Interviewer: A tryptophan, the first of an adjacent pair near the C-terminus, marks this site on Immunity protein 50 of polymorphic toxin system.

The target sequence is: MSWAVYAMRGPGGIRRLDDVPVDYEPPSVGTATEVVAAVREVVPDVDTSKPSWLALRSADFDVEMTIGKGVEVHDITFYLNDGPRSIPIVMEISRKLGVTPYDTESGNFLTEESRPPVPPPMEPDEIKMNKPKWWKFGRK

The starting 84-residue minibinder is: NEFEKLKKEYPELINQLYFELDFRVLRKNLKEIKANKDNPEELSKKLYERHKDDLSDKYKKLPEEFLKEELKEFIKEFIKENIQ

A model of the two together, with the target as the first chain:
Amino acid sequence: MSWAVYAMRGPGGIRRLDDVPVDYEPPSVGTATEVVAAVREVVPDVDTSKPSWLALRSADFDVEMTIGKGVEVHDITFYLNDGPRSIPIVMEISRKLGVTPYDTESGNFLTEESRPPVPPPMEPDEIKMNKPKWWKFGRK
Amino acid sequence: NEFEKLKKEYPELINQLYFELDFRVLRKNLKEIKANKDNPEELSKKLYERHKDDLSDKYKKLPEEFLKEELKEFIKEFIKENIQ
Repeated sequence: MSWAVYAMRGPGGIRRLDDVPVDYEPPSVGTATEVVAAVREVVPDVDTSKPSWLALRSADFDVEMTIGKGVEVHDITFYLNDGPRSIPIVMEISRKLGVTPYDTESGNFLTEESRPPVPPPMEPDEIKMNKPKWWKFGRK
Repeated sequence: NEFEKLKKEYPELINQLYFELDFRVLRKNLKEIKANKDNPEELSKKLYERHKDDLSDKYKKLPEEFLKEELKEFIKEFIKENIQ
């Protein structure tokens, strides 16, 4: 199960995803070409064969990321495939791009202490709502 | 009923899907949603087709009709809470 981390510039002073105004439009990070070039400086063998997607695979991390289809990149989603081992590379790329990474499971900033979702140990008919508390639209 | 079983069977996947429908689909189309508030079913179909290739392949375990239905409910909830 891959773990999603959402990254964007600003808004300043917002520590939680659920505090981001619904109509906030993140400023451009750069062009897609510039973003790919910056990622390649960190991960020289990044796989760019799929349009809009970058794959970063090594012994130390396993990450896919989407930068969207536009000429300008306004947000980035990282999918961490090997749990917390990929946190350092995601944080390094985020720092290089000037974006703030948010852990979509908790709604908080991504940190070295962040952890991917853990499947509930409970029986299936006892599964409680796993939706992150920051997510507010009325899904049951 | 089958959709309710999917939510119980894949709770972590569903939570990530809800993030993606919110941040990567709904929030990117607010003007169109406001302009077409009386037709959330057609909005959901249109917006899903527009964005489906930007969603992770992991959601292929879920029926497309489930994804469209959940997006429709997000659209309806946004309209209810933000548009009078």

What are the comparisons based on?

Designer: Every structure and binding outcome here comes from computation, with nothing measured. Each variant is compared with the parent, the best design so far, and substitutions are always in the binder.

Interviewer: Give a verdict on R to L at position 27 with D to G at 54: tighter, looser or the same?

Designer: Far looser, as predicted. In the parent, R27 on helix 2 hydrogen-bonds to the target backbone at V20 and P21, while D54 on helix 3 touches target K69. The variant cannot be placed reliably, so neither loss can be singled out.

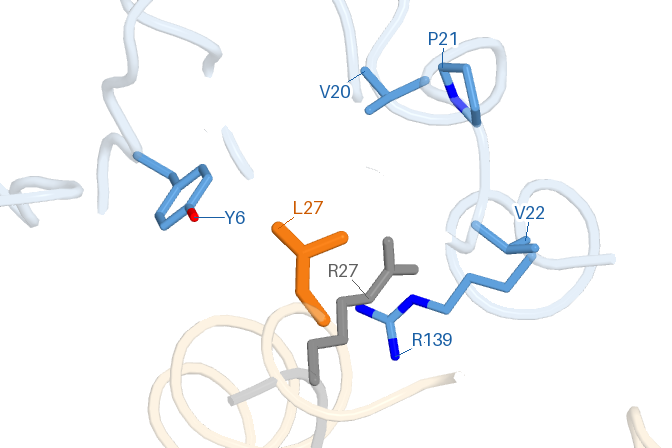
R to L at 27 near target V20, P21 and V22, with the old side chain gray, the new one orange and target residues blue. Only one of the repeated predictions is pictured each time, with dashes for its possible hydrogen bonds; only those that persist from model to model count as bonds in the text.

Interviewer: So if I introduce N to D at position 15, does binding go down?

Designer: No, predicted binding holds steady. This helix 2 residue gives up hydrogen bonds to the target backbone at N130 and K131 and only grazes K133, suggesting those bonds are dispensable.

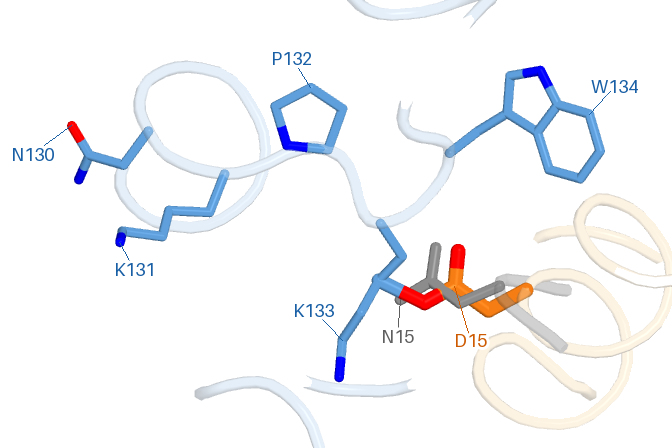
N to D at 15, with target N130, K131 and K133.

Interviewer: Is weaker binding predicted for Y to R at position 18?

Designer: No, comparable binding is expected. The helix 2 tyrosine rests against target K131 and W135, whereas arginine finds no lasting partner. The ring apparently contributes little here.

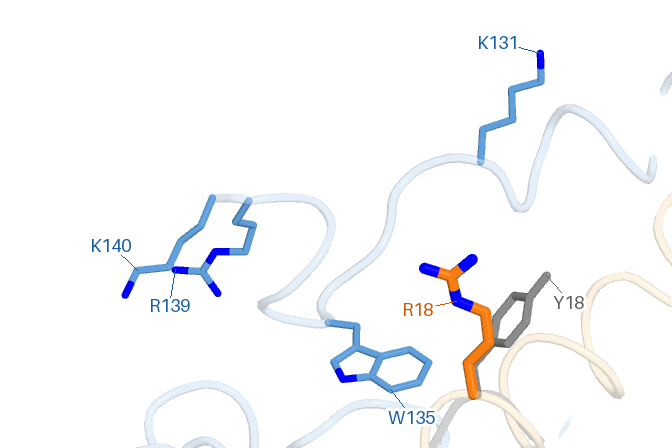
Y to R at 18, with target K131 and W135.

Interviewer: How would binding shift with K to M at position 58?

Designer: It is predicted to strengthen, and this becomes the parent. On helix 4, lysine hydrogen-bonds to target S2 and touches Y79; methionine simply lies against both. An uncharged, flexible chain may suit that aromatic neighbor better. The binder also shifts, and its Q16 gains a hydrogen bond to the target's A4 backbone.

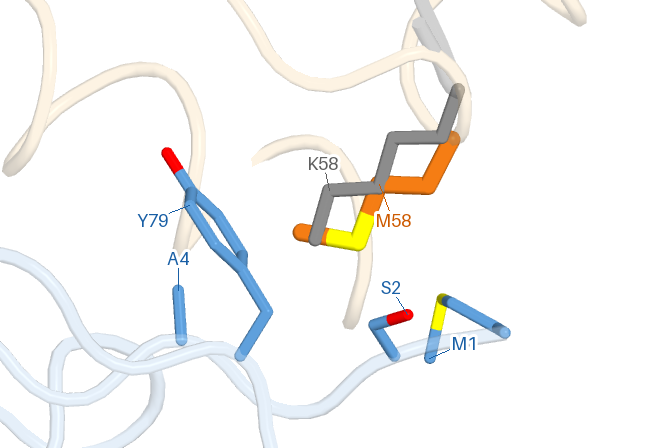
K to M at 58, with target S2, A4 and Y79.

Interviewer: What do K to R at position 7, D to E at 22 and E to Y at 73 do to modelled affinity?

Designer: They raise predicted affinity, and all three carry forward. Y73 on helix 5 lies against target F137 and R139 and hydrogen-bonds to the F137 backbone, where glutamate hardly reaches the target. R7 on helix 1 meets target R139 despite their like charges, while E22 on helix 2 loses aspartate's hydrogen bond to target W134. The tyrosine is a plausible contributor, but the pose shifts and nothing isolates it.

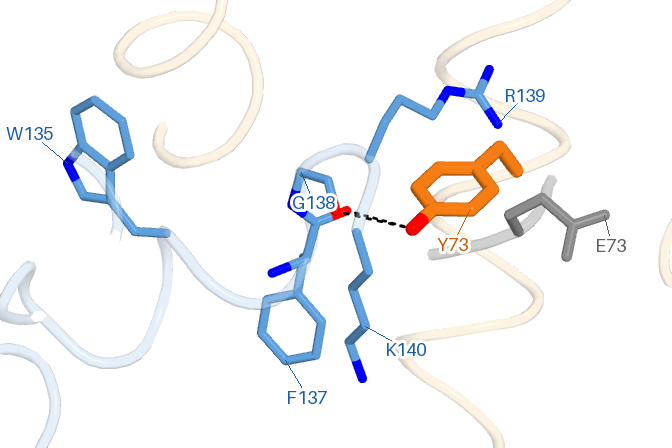
E to Y at 73, with target F137 and R139.

Interviewer: Would R to K at position 7, M to K at 58 and Y to E at 73 bind better or worse than the parent?

Designer: Far worse, in the prediction. These reversions remove the contacts of R7 and Y73 with the target's tail and of M58 with target Y79. Binder Q16 also loses its bond to target A4.

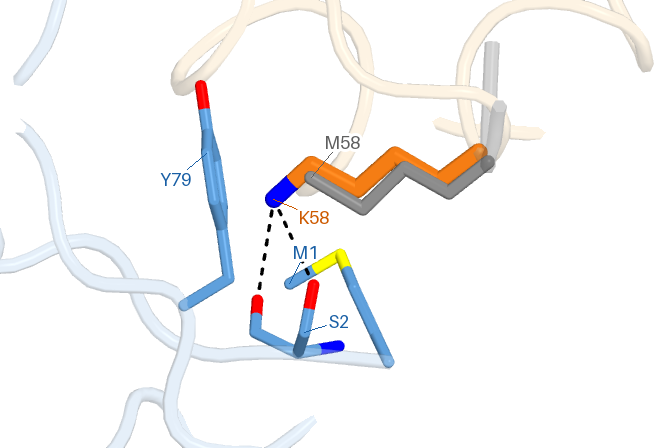
M to K at 58, with target S2 and Y79.

Interviewer: Tighter, looser or the same for D to Y at position 57?

Designer: Looser, as modelled. Aspartate on helix 4 forms a salt bridge with target K50. Tyrosine touches target K50 and W53 and hydrogen-bonds to E64, but that bridge goes, as does one between binder D54 and target K69. The charge pairs may be worth more than the added packing.

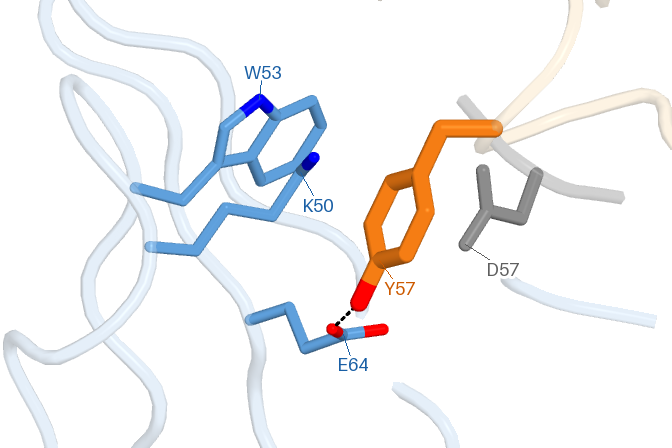
D to Y at 57, with target K50, W53 and E64.

Interviewer: If I introduce Y to W at position 18, E to G at 22 and Y to E at 73, does binding go down?

Designer: Yes, predicted binding drops sharply. In a shifted pose, tryptophan spreads across target residues including P132, W134 and W135, but Y73's hold on the target's tail disappears. Glycine may also destabilize helix 2.

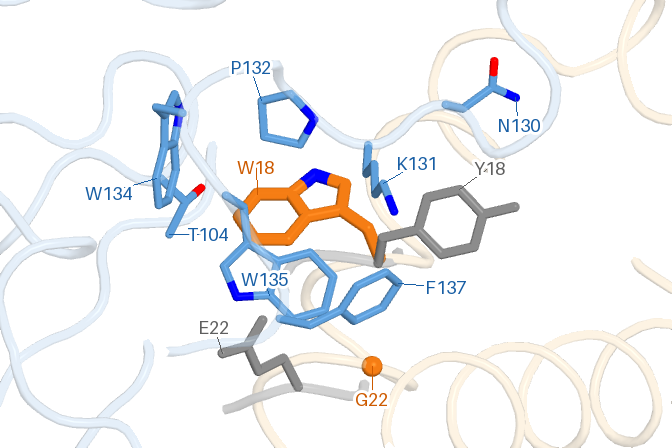
Y to W at 18 and E to G at 22, with target P132, W134 and W135.

Interviewer: Is weaker binding expected from N to K at position 15 with L to Y at 30?

Designer: Yes, weaker binding is predicted. Both helix 2 positions keep their target partners, W135 for 15, and V22 and D23 for 30. The cost may be indirect, since binder Q16 loses its hydrogen bonds to the target's S2 and A4 backbone.

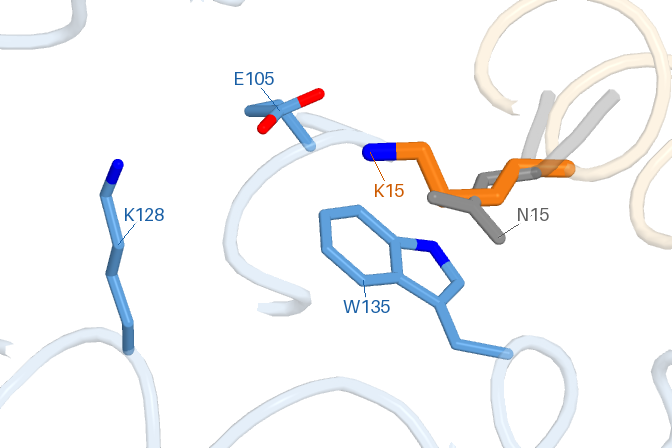
N to K at 15, with target E105 and W135.

Interviewer: How would binding shift with Q to L at position 16 and D to Y at 57?

Designer: It is expected to weaken. Leucine on helix 2 touches target A4 and Y79 but cannot make glutamine's hydrogen bonds, and tyrosine again forfeits the bridge to target K50. That tyrosine is unfavorable alone, so leucine's share is unclear.

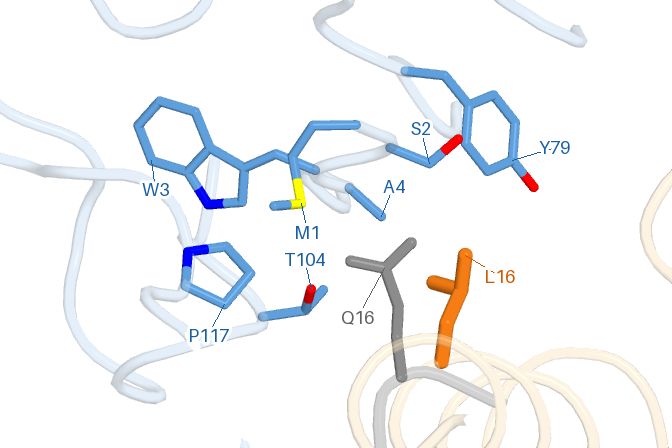
Q to L at 16, with target S2, A4 and Y79.

Interviewer: What do F to R at position 19, V to A at 25 and R to K at 27 do to computed affinity?

Designer: They lower predicted affinity greatly. F19 on helix 2 nestles among target Y6, L17, T104 and W134; arginine pairs with E105 instead, and the pose shifts. K27 lacks arginine's bonds to the target backbone, while position 25 has no stable contact either way. A salt bridge seemingly cannot repay those losses.

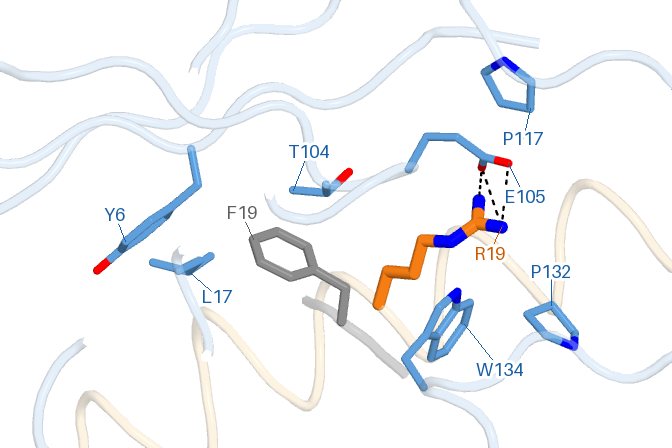
F to R at 19, with target Y6, L17, E105 and W134.

Interviewer: Would K to R at position 28 with M to F at 58 bind better or worse?

Designer: Much worse, as computed. Position 28 on helix 2 keeps its salt bridge to target D75, so suspicion falls on phenylalanine, which leaves target S2 and Y79 for M1. A rigid ring may not fit where methionine does.

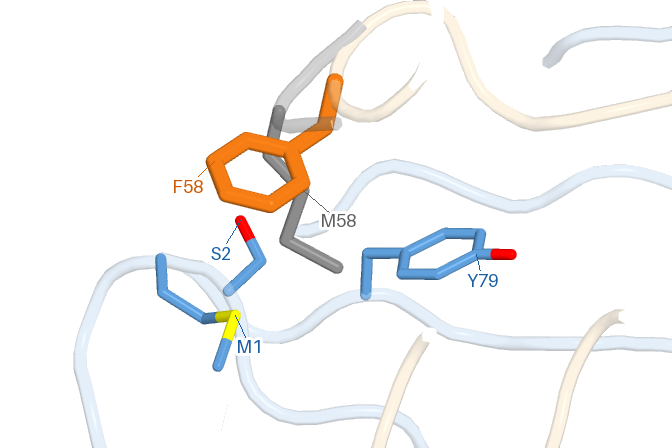
M to F at 58, with target M1, S2 and Y79.

Interviewer: And your verdict on N to K at position 15 alone?

Designer: About the same predicted binding, so the parent stays. Lysine leans on target W135 just as asparagine does. This suggests the earlier loss involves tyrosine at 30, alone or in combination.

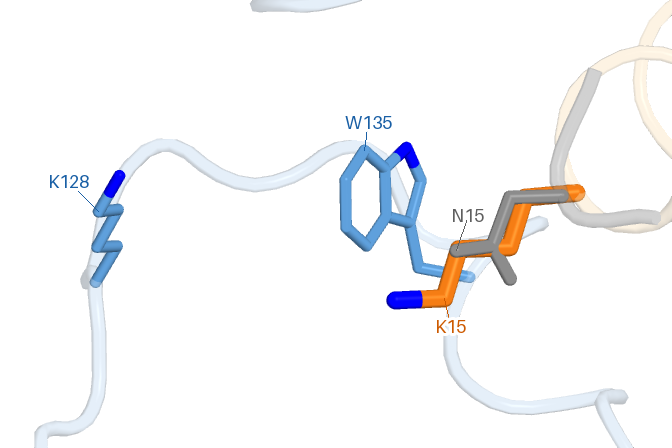
N to K at 15, with target K128 and W135.

Interviewer: If I introduce N to R at position 15, R to P at 27 and E to A at 69, does binding go down?

Designer: Yes, it is predicted to fall steeply. The binder docks differently, with P27 against target S2, A4 and Y79, R15 bonded to the target's K133 backbone, and A69 on helix 5 without a steady partner. Proline removes arginine's hydrogen bonds and probably distorts helix 2.

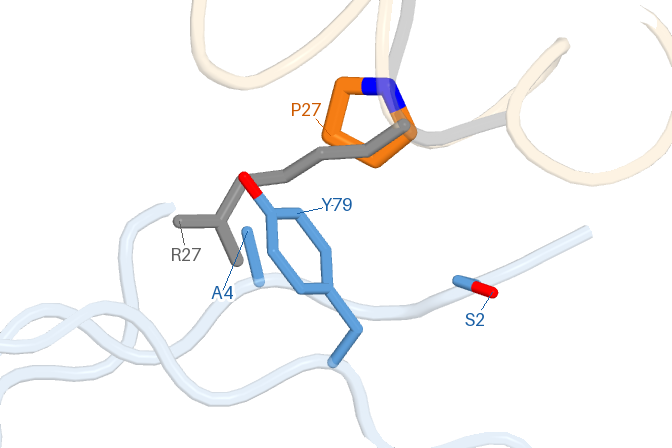
R to P at 27, with the old binder laid onto the new pose beside target S2, A4 and Y79.

Interviewer: Is weaker binding predicted for N to K at position 15 with R to K at 24?

Designer: No, better binding is expected, and this becomes the parent. K24 on helix 2 hydrogen-bonds to target T77 as well as Y79, arginine's partner, and K15 now forms a salt bridge with target E105. Since K15 alone is neutral, the gain seems to need K24, perhaps with both acting together.

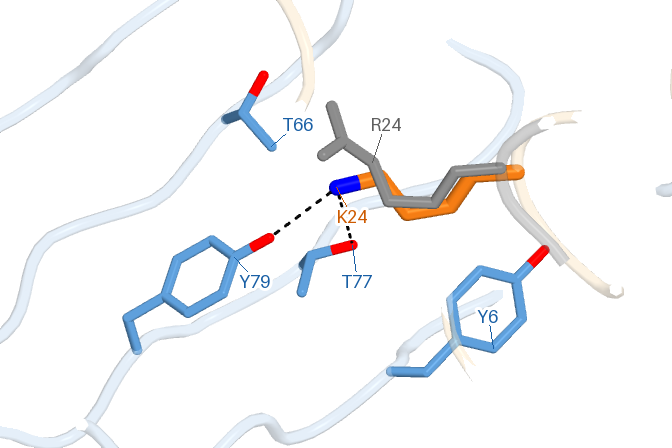
R to K at 24, with target T77 and Y79.

Interviewer: How would binding shift with M to K at position 58 and L to M at 67?

Designer: It is predicted to weaken greatly. Lysine hydrogen-bonds to target S2 but gives up methionine's packing against M1 and Y79, and binder Q16 again loses target A4. Position 67 on helix 5 stays off the interface, making lysine the likelier cause, though an effect on the fold remains possible.

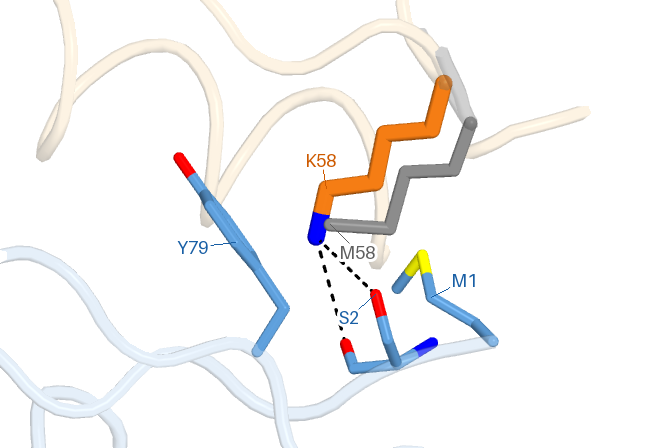
M to K at 58, with target M1, S2 and Y79.

Interviewer: What do F to R at position 19, F to K at 23 and Y to E at 73 do to predicted affinity?

Designer: They lower computed affinity severely, and no trustworthy arrangement emerges. In the parent, both phenylalanines share target Y6, L17 and W134, while Y73 covers target F137. Charged replacements probably suit those hydrophobic surfaces poorly.

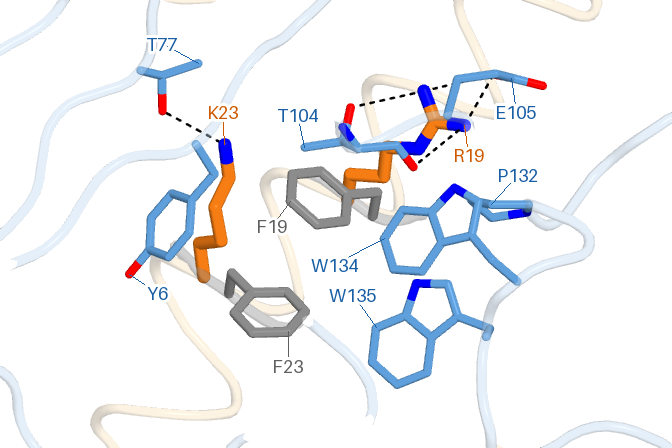
F to R at 19 and F to K at 23, with target Y6 and W134.

Interviewer: Would E to F at position 12 bind better or worse than the parent?

Designer: Worse, as modelled. Early in helix 2, phenylalanine keeps contact with target M1, adds P119 and removes a like-charge approach to E105. That all looks favorable, so the contacts don't explain the result.

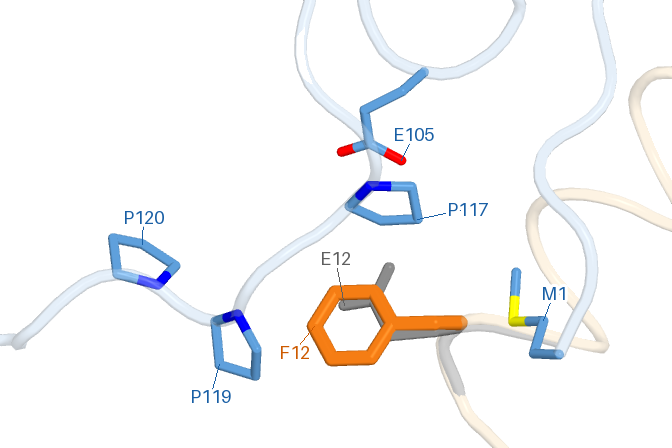
E to F at 12, with target M1, E105 and P119.

Interviewer: Tighter, looser or the same for R to H at position 7 with E to L at 12?

Designer: The same, by prediction. Histidine trades target R139 for K131, and leucine touches target M1 and P117 through P119. Neither is kept, as more packing and fewer like-charge neighbors bring no net gain.

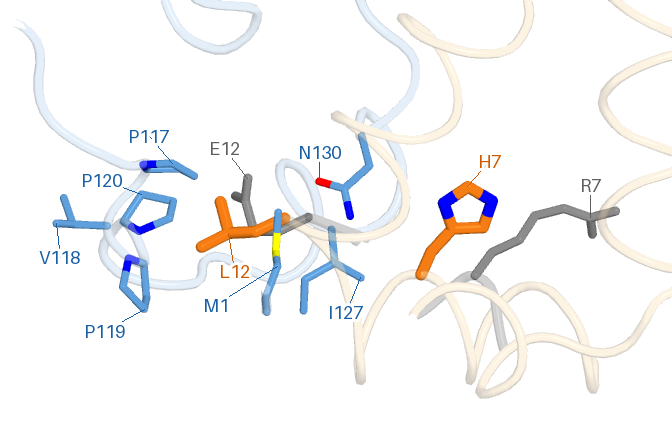
E to L at 12 and R to H at 7, with target M1, P117, V118 and P119.

Interviewer: Which design comes out best overall?

Designer: The one carrying R7, K15, E22, K24, M58 and Y73. It is predicted to bind far better than the start, with a confidently modelled interface.

Its sequence is: NEFEKLRKEYPELIKQLYFELEFKVLRKNLKEIKANKDNPEELSKKLYERHKDDLSDMYKKLPEEFLKEELKYFIKEFIKENIQ

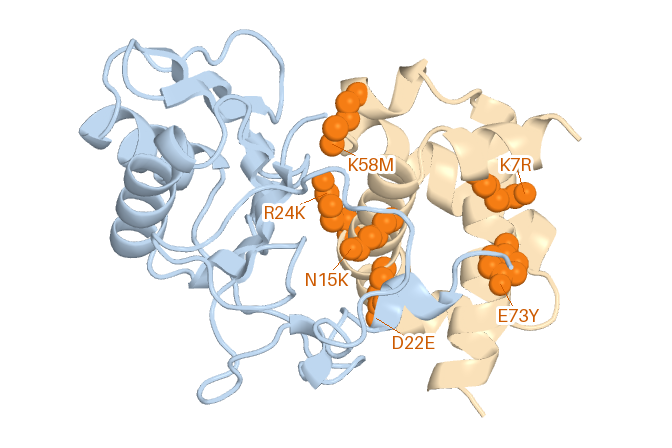
The whole final complex, with the target pale blue, the binder pale orange and side chains that differ from the start as orange spheres.

Interviewer: So what does this target want from a binder?

Designer: The predictions favor a helix presenting aromatic F19 and F23 to target Y6, L17 and W134, with Q16 and R27 hydrogen-bonding to the target backbone. They favor flexible, nonpolar M58 beside target S2 and Y79, and acidic D57 opposite target K50. Lysines at 15 and 24 work as a pair, reaching target E105, T77 and Y79, and tyrosine at 73 appears to suit target F137. The evidence is cleanest at 57 and 58; the other preferences are inferred from combined substitutions.

They disfavor variants with charges replacing the aromatics at 19, 23 or 73, lysine or phenylalanine at 58, glycine or proline in the middle of helix 2, or the aromatic rings tried at 12, 30 and 57. Extra contact alone is no reason to expect tighter binding.